Scientist: The surface in question is a mostly helical patch, mixing charged and hydrophobic side chains, on the cytochrome c oxidase copper chaperone from leotiomyceta. A nanobody covers it.

The target sequence is MSWFFGSSKGAAEQTPAPAAAQSTSTEKPKPCCVCKTEKAARDDCMLFSKSDDPAQECKPLIEQYKACMAGYGFKV

The nanobody starts as EVQLVESGGGLVQPGGSLTLSCAASGSLLGLSIMAWYRQAPGKKRELVAGITDAGRINYMDSVKGRFTISRDNAKNSVYLQMNSLRAEDTAVYYCAAATVYRADRFYWGQGTLVTVSS

Structure prediction before any mutation:
Amino acid sequence: MSWFFGSSKGAAEQTPAPAAAQSTSTEKPKPCCVCKTEKAARDDCMLFSKSDDPAQECKPLIEQYKACMAGYGFKV
Amino acid sequence: EVQLVESGGGLVQPGGSLTLSCAASGSLLGLSIMAWYRQAPGKKRELVAGITDAGRINYMDSVKGRFTISRDNAKNSVYLQMNSLRAEDTAVYYCAAATVYRADRFYWGQGTLVTVSS
């Protein structure tokens, strides 16, 4: 008579649904590959700026990209 | 941080061509923007051409059709092919770059002189 349940159902390995973003359960994305829309907006503003200080003109977009990257754990 | 080394400047006759090169070192492989600026005596420094790592390109109006910017991401290098050169193109040309992580300022090379004169 045997009653090996095995580790059976594996129910304890279920992660809860994410609160903010999709759960990333295995791999952290690379910085090159996240926040692309925000990066493109920042870079376009910097590239097409006619100001002597493009970073000041583009500051809202720089901060938007920075905030998005912080959500993935990247400090920029 | 990032160091930029320009080359390819010199003296050329009107209608001639030059290729400027700029190599970046000391950076991570994350240059988001590379650009060429120029400054003629008595003038403000002005953007000549810029290119992003996504392939967006901006040319100043007076160089469109004559200059071509390109980049080699594997070499962290940017190039400016200058054709049909005119006297008003005479300037010190500066390479500029911004990293993916820090676009709040450009890094600058020391400049290379281009003189268009007979």

How are its variants compared?

Colleague: Every structure is computed, and every effect on binding is inferred from how the modelled interface rates, with nothing measured. Each candidate is compared with the parent sequence, the best design so far. Numbering runs sequentially along each chain and follows no antibody scheme.

Scientist: The first candidate has R56I in CDR2 and V100I in CDR3. What happens?

Colleague: Arg56 forms a salt bridge with target Asp44 and rests on Phe48, while Val100 meets target Lys39 and Arg42. Predicted binding is about unchanged. Ile56 lies against target Leu47 and Phe48, and Ile100 keeps the backbone hydrogen bond to Arg42. New hydrophobic contact may offset the lost salt bridge.

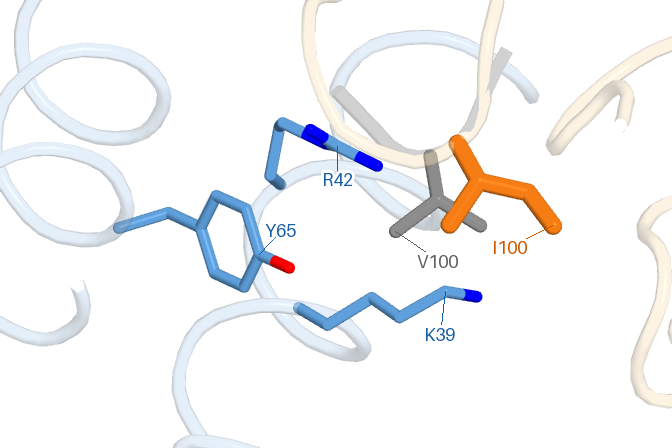
V100I near target Lys39, Arg42 and Tyr65, with the old side chain gray, the new one orange and target residues blue. Only one of the repeated predictions is pictured each time, with dashes for its possible hydrogen bonds; the text counts only contacts that most of the models share.

Scientist: What about I57L with R105F?

Colleague: Ile57 only grazes target Leu47 and Phe48, and Arg105 has no lasting partner. The modelled interface holds level, so the parent sequence stays. The replacements are just as detached, which probably explains why they matter little.

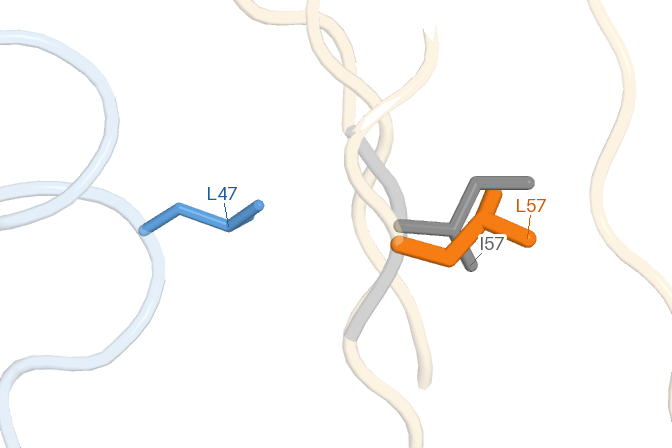
I57L beside target Leu47.

Scientist: And two tryptophans, R56W and Y101W?

Colleague: Arg56 pairs with target Asp44, and Tyr101 rests on target Pro31 and Val76. No appreciable change in binding is predicted, and neither is kept. Trp56 hardly reaches the target and Trp101 retains only Pro31, but new hydrogen bonds from binder Ser32 and Thr99 to target Arg42 may compensate.

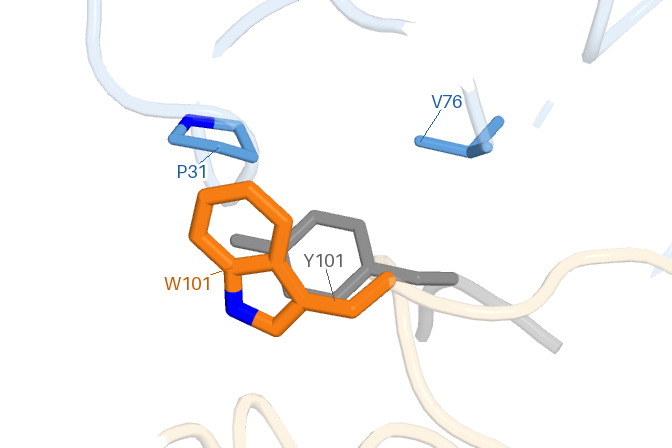
Y101W with target Pro31 and Val76.

Scientist: How do I33L in CDR1 and T99S in CDR3 fare?

Colleague: Ile33 sits against target Asp43 and Met46, while Thr99 skims Arg42. The pair is predicted to strengthen binding and enters the parent sequence. Leu33 covers target Met46 and Leu47, Ser99 makes a backbone hydrogen bond to Arg42, and binder Ser32 now hydrogen-bonds to Arg42 and Asp43. The loops may sit better on the helix, though neither substitution can be credited alone.

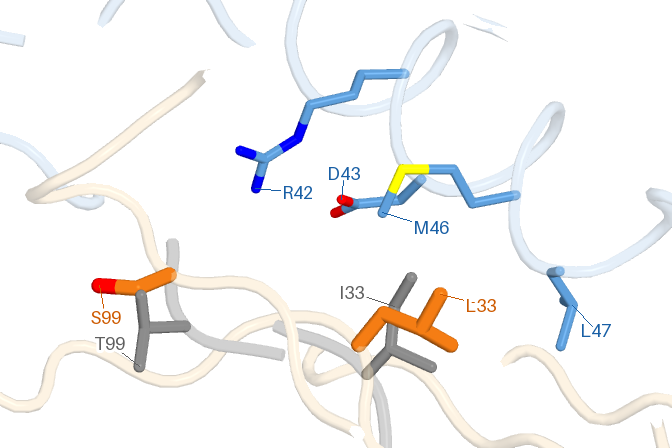
I33L and T99S with target Arg42, Asp43, Met46 and Leu47.

Scientist: Suppose those positions change again, with L33Y and S99Q?

Colleague: Starting from Leu33 on target Met46 and Leu47, and Ser99 bonded to Arg42, the modelled interface deteriorates. Those contacts survive, and Tyr33 adds a hydrogen bond to the Met46 backbone. Binder Phe106 leaves target Pro54, but the contacts offer no clear explanation.

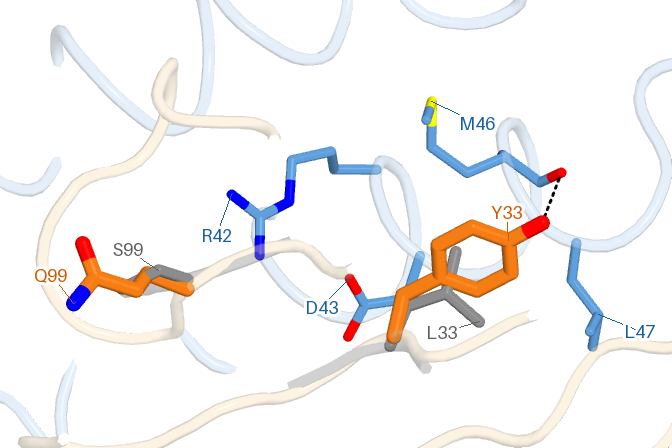
L33Y and S99Q with target Arg42, Asp43, Met46 and Leu47.

Scientist: What do S32D and G50R do?

Colleague: Ser32 hydrogen-bonds to target Arg42 and Asp43, and Gly50 brushes target Leu47. This candidate is predicted to weaken binding greatly. It cannot be placed reliably on the target, so its contacts are unknown. Aspartate might repel Asp43, or arginine might not fit where glycine does.

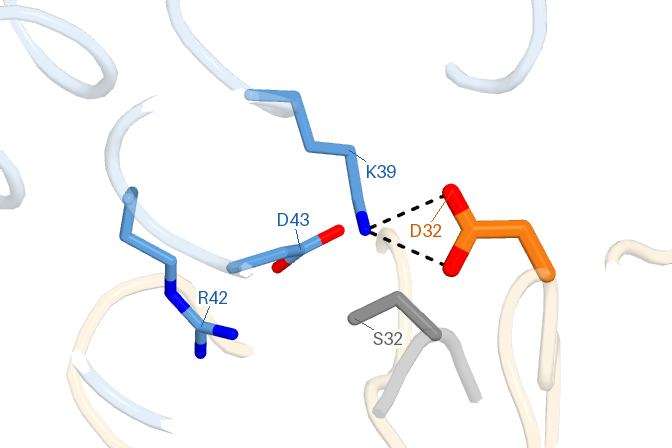
S32D near target Lys39, Arg42 and Asp43.

Scientist: What of R56K together with A98Y?

Colleague: Arg56 engages target Asp44 and Phe48, while Ala98 scarcely reaches Arg42 and Met46. The modelled interface improves, and both substitutions are carried forward. Lys56 preserves the salt bridge and also touches target Leu47, Tyr98 lies against Arg42 and Met46, and binder Lys44 pairs with target Asp52. The ring plausibly fills space that alanine leaves empty, although its share cannot be separated from the lysine's.

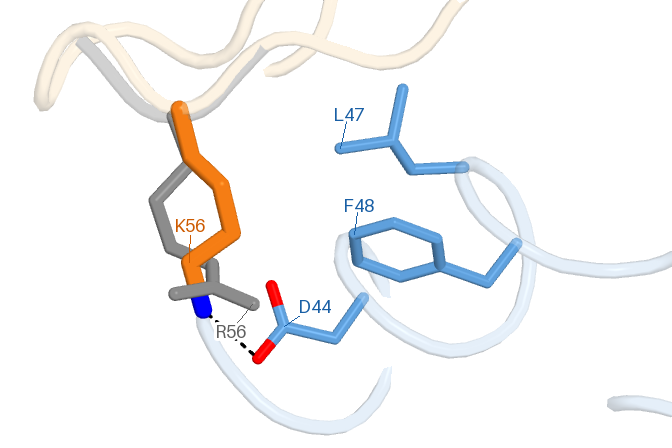
R56K with target Asp44, Leu47 and Phe48.

Scientist: How does Y98E with D104E compare?

Colleague: Tyr98 covers target Arg42 and Met46, and Asp104 forms a salt bridge with target Lys66. Here the modelled interface deteriorates sharply. Glu98 pairs with Arg42 but approaches target Asp43, and Glu104 keeps Lys66 but approaches target Glu63. Repulsion from these acids, along with losing the ring, may outweigh the added salt bridge.

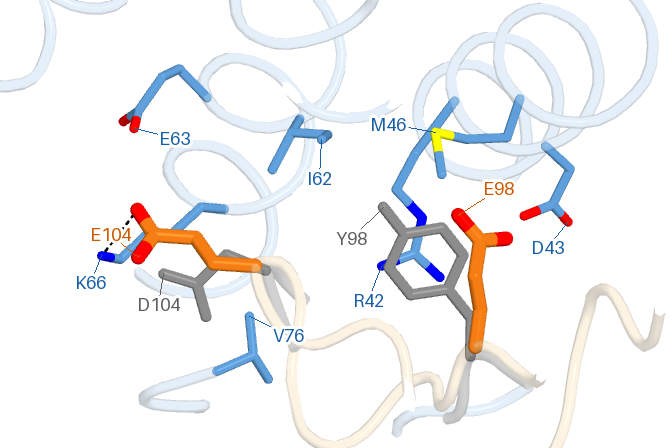
Y98E and D104E among target Arg42, Asp43, Met46, Glu63 and Lys66.

Scientist: And Y98E paired with A103S?

Colleague: Tyr98 has the same partners, while Ala103 nestles among target Tyr65, Lys66 and Val76. Binding is predicted to weaken markedly. Ser103 hydrogen-bonds to the Val76 backbone but loses Lys66, and Glu98 again sits near target Asp43. Glu98 is the common suspect in both candidates, though it never appears alone.

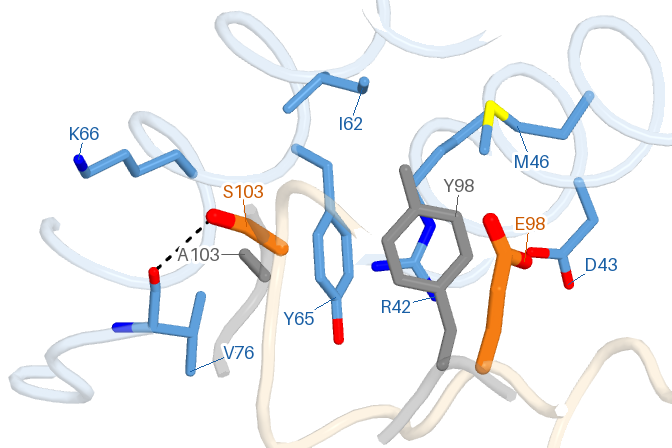
A103S and Y98E among target Arg42, Asp43, Met46, Tyr65, Lys66 and Val76.

Scientist: Where do S32V and G50L lead?

Colleague: Ser32 bonds to target Arg42 and Asp43, and Gly50 lies at the edge of target Leu47. The modelled interface deteriorates severely, and no trustworthy arrangement emerges. Valine lacks serine's hydroxyl and leucine adds bulk, so either could be responsible.

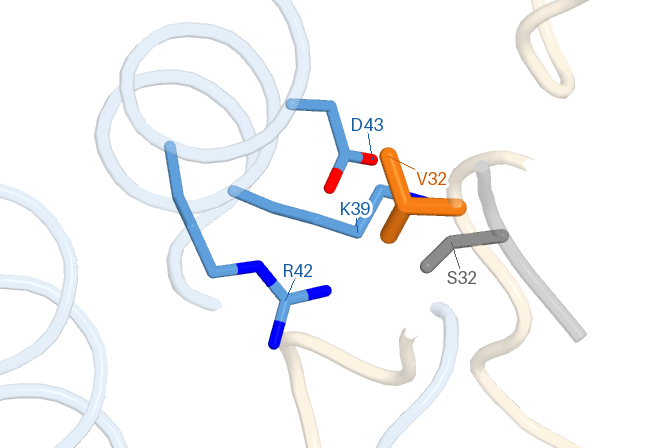
S32V laid onto the parent sequence's pose, near target Lys39, Arg42 and Asp43.

Scientist: What about S32T and N58V?

Colleague: Ser32 has those same bonds, and Asn58 rests on target Leu47 and Phe48 while hydrogen-bonding to the Leu47 backbone. These substitutions are predicted to weaken binding substantially. Thr32 keeps target Asp43 and touches Lys39 but loses Arg42, and Val58 keeps the packing without the bond. Both positions give up a polar anchor, which may account for the drop.

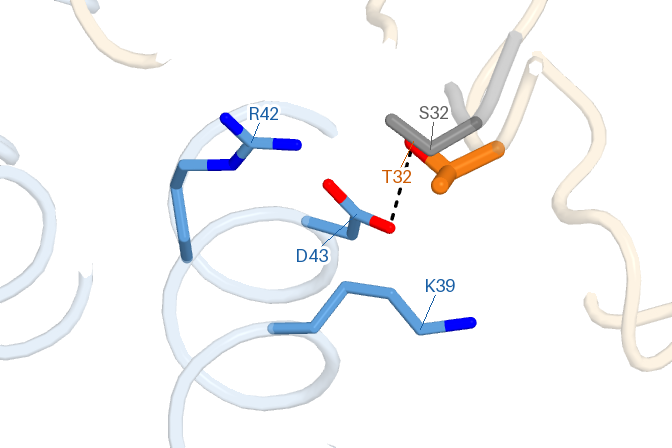
S32T with target Lys39, Arg42 and Asp43.

Scientist: What follows from G50L with F106E?

Colleague: Gly50 is just within reach of target Leu47, and Phe106 leans on target Met46. A large weakening of binding is predicted. Leu50 touches both of those residues, but Glu106 abandons Met46, and binder Leu33 and Lys56 lose some of their packing. Leucine may crowd its neighbours, and glutamate is probably a poor cover for methionine.

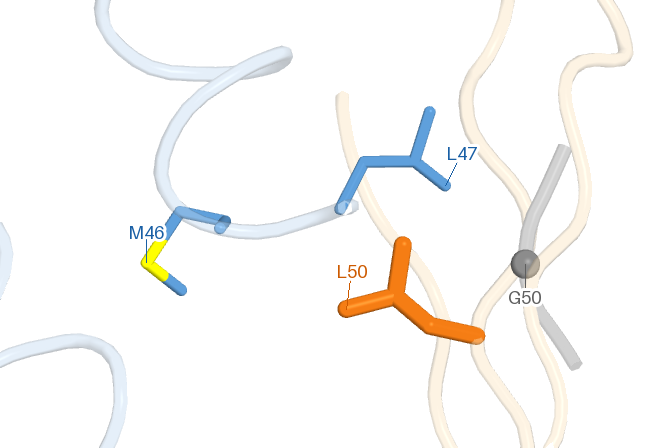
G50L against target Met46 and Leu47.

Scientist: And the candidate with K56L and V100T?

Colleague: Lys56 pairs with target Asp44 and lies along Leu47 and Phe48, while Val100 touches target Pro31. The modelled interface deteriorates greatly. Leu56 keeps only the hydrophobic contacts, Thr100 shifts to target Lys39, and binder Lys44 loses target Asp52. Lost salt bridges may contribute, but the earlier candidates with Ile56 or Trp56 hold level, so any need for charge here seems to depend on context.

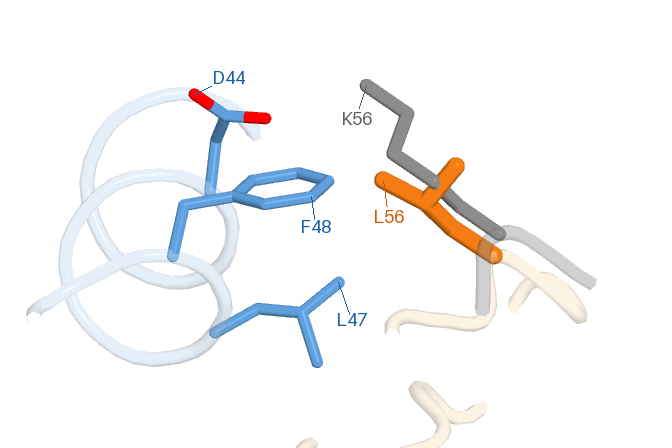
K56L with target Asp44, Leu47 and Phe48.

Scientist: How do A103I and F106W turn out?

Colleague: Ala103 fits against target Tyr65, Lys66 and Val76, and Phe106 against Met46. Together the substitutions are predicted to weaken binding. Ile103 additionally reaches target Met69 and Trp106 stays on Met46, but binder Asp104 no longer lies against Lys66. The extra bulk may nudge CDR3 out of position.

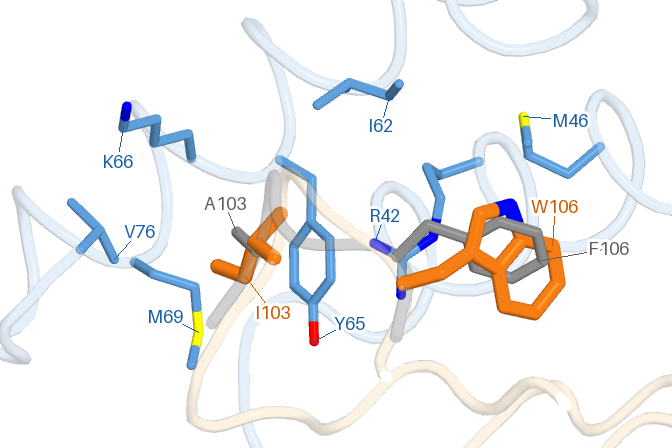
A103I and F106W among target Met46, Tyr65, Lys66, Met69 and Val76.

Scientist: What happens with L33I and D53E?

Colleague: Leu33 touches target Asp43 and Leu47. Asp53 pairs with target Lys39 but sits near the like-charged Asp43. The modelled interface deteriorates. Ile33 adds target Met46, yet Glu53 finds no stable partner, and binder Ala103 loses its backbone hydrogen bond to target Arg42. The missing polar links may cost more than the packing gains.

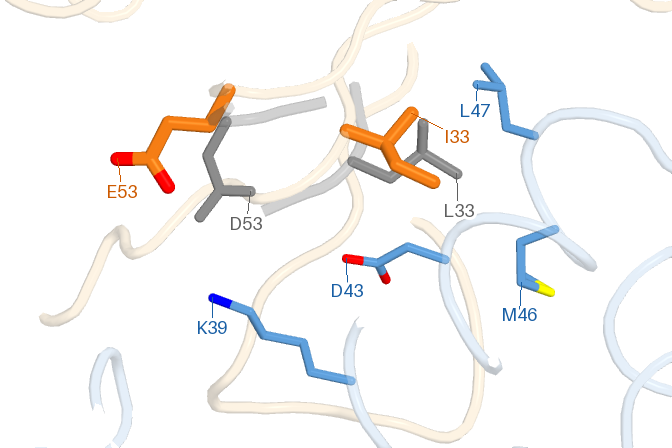
L33I and D53E with target Lys39, Asp43, Met46 and Leu47.

Scientist: And N58Q alongside A103E?

Colleague: Asn58 bonds to the backbone of target Leu47, and Ala103 sits among target Tyr65, Lys66 and Val76. Binding is predicted to weaken drastically, with no dependable placement to inspect. Glutamine may be too long for that bond, or glutamate too large and charged for a partly hydrophobic niche.

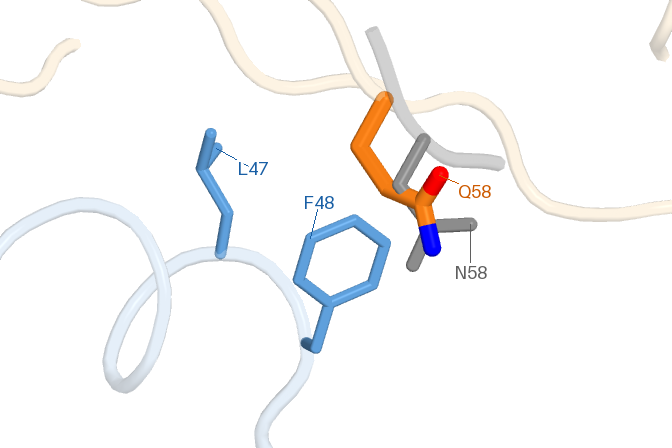
N58Q near target Leu47 and Phe48.

Scientist: How about D53E with K56R?

Colleague: Asp53 pairs with target Lys39 close to Asp43, and Lys56 pairs with target Asp44. The modelled interface improves, making this the parent sequence. Glu53 holds Lys39 without the close approach to Asp43, Arg56 retains Asp44 and Phe48, and binder Leu33 gains a backbone hydrogen bond to Asp43. Reduced repulsion is plausible, but Glu53 loses Lys39 when combined with Ile33, so any benefit seems to depend on its neighbours.

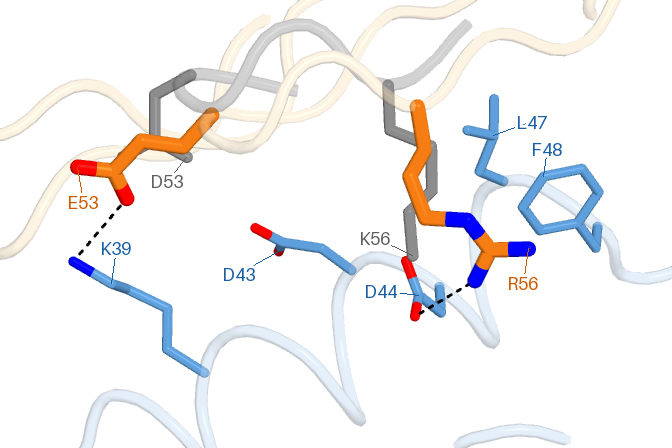
K56R and D53E with target Lys39, Asp43, Asp44, Leu47 and Phe48.

Scientist: What do S32D and Y98M bring?

Colleague: Ser32 touches target Lys39 and bonds to Arg42 and Asp43, while Tyr98 covers Arg42 and Met46. The combination is predicted to weaken binding greatly. Asp32 forms salt bridges with Lys39 and Arg42, and Met98 keeps the ring's partners. However, binder Glu53 loses Lys39 and Leu33 loses Asp43, suggesting that the new acid competes for the lysine and disturbs CDR1.

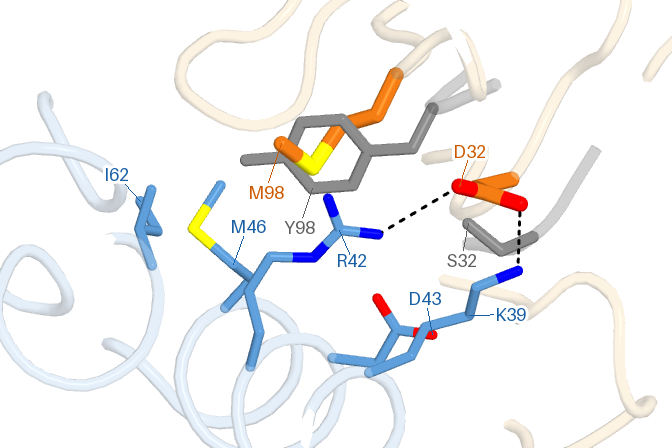
S32D and Y98M with target Lys39, Arg42, Asp43, Met46 and Ile62.

Scientist: Which design ranks highest overall?

Colleague: The one carrying I33L, D53E, A98Y and T99S, with position 56 back at arginine. Its modelled interface is greatly improved over the start, although confidence in that interface is moderate.

Its sequence is EVQLVESGGGLVQPGGSLTLSCAASGSLLGLSLMAWYRQAPGKKRELVAGITEAGRINYMDSVKGRFTISRDNAKNSVYLQMNSLRAEDTAVYYCAAYSVYRADRFYWGQGTLVTVSS

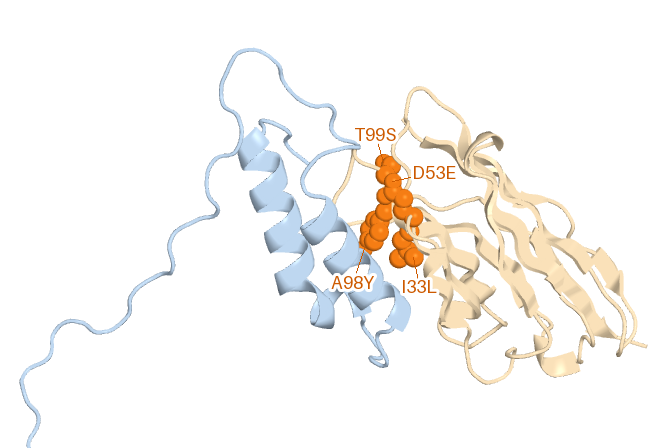
The whole final complex, with the target pale blue, the binder pale orange and side chains that differ from the start as orange spheres.

Scientist: So what does this target want from a binder?

Colleague: The predictions favor hydrophobic cover for target Met46 and Leu47, supplied by binder Leu33, Tyr98 and Phe106. They also favor compact hydrogen-bonding side chains: binder Ser32 for target Arg42 and Asp43, and binder Asn58 for the target's Leu47 backbone. Around these, binder Glu53, Arg56 and Asp104 complement the charges of target Lys39, Asp44 and Lys66, respectively.

They disfavor candidates with acids at binder positions 32 or 98, where target Arg42 comes with the neighbouring Asp43, and those with larger residues in place of binder Gly50 or Ala103. Because the substitutions come in pairs, these preferences are inferences, but they suggest judging each added salt bridge or contact by what it displaces.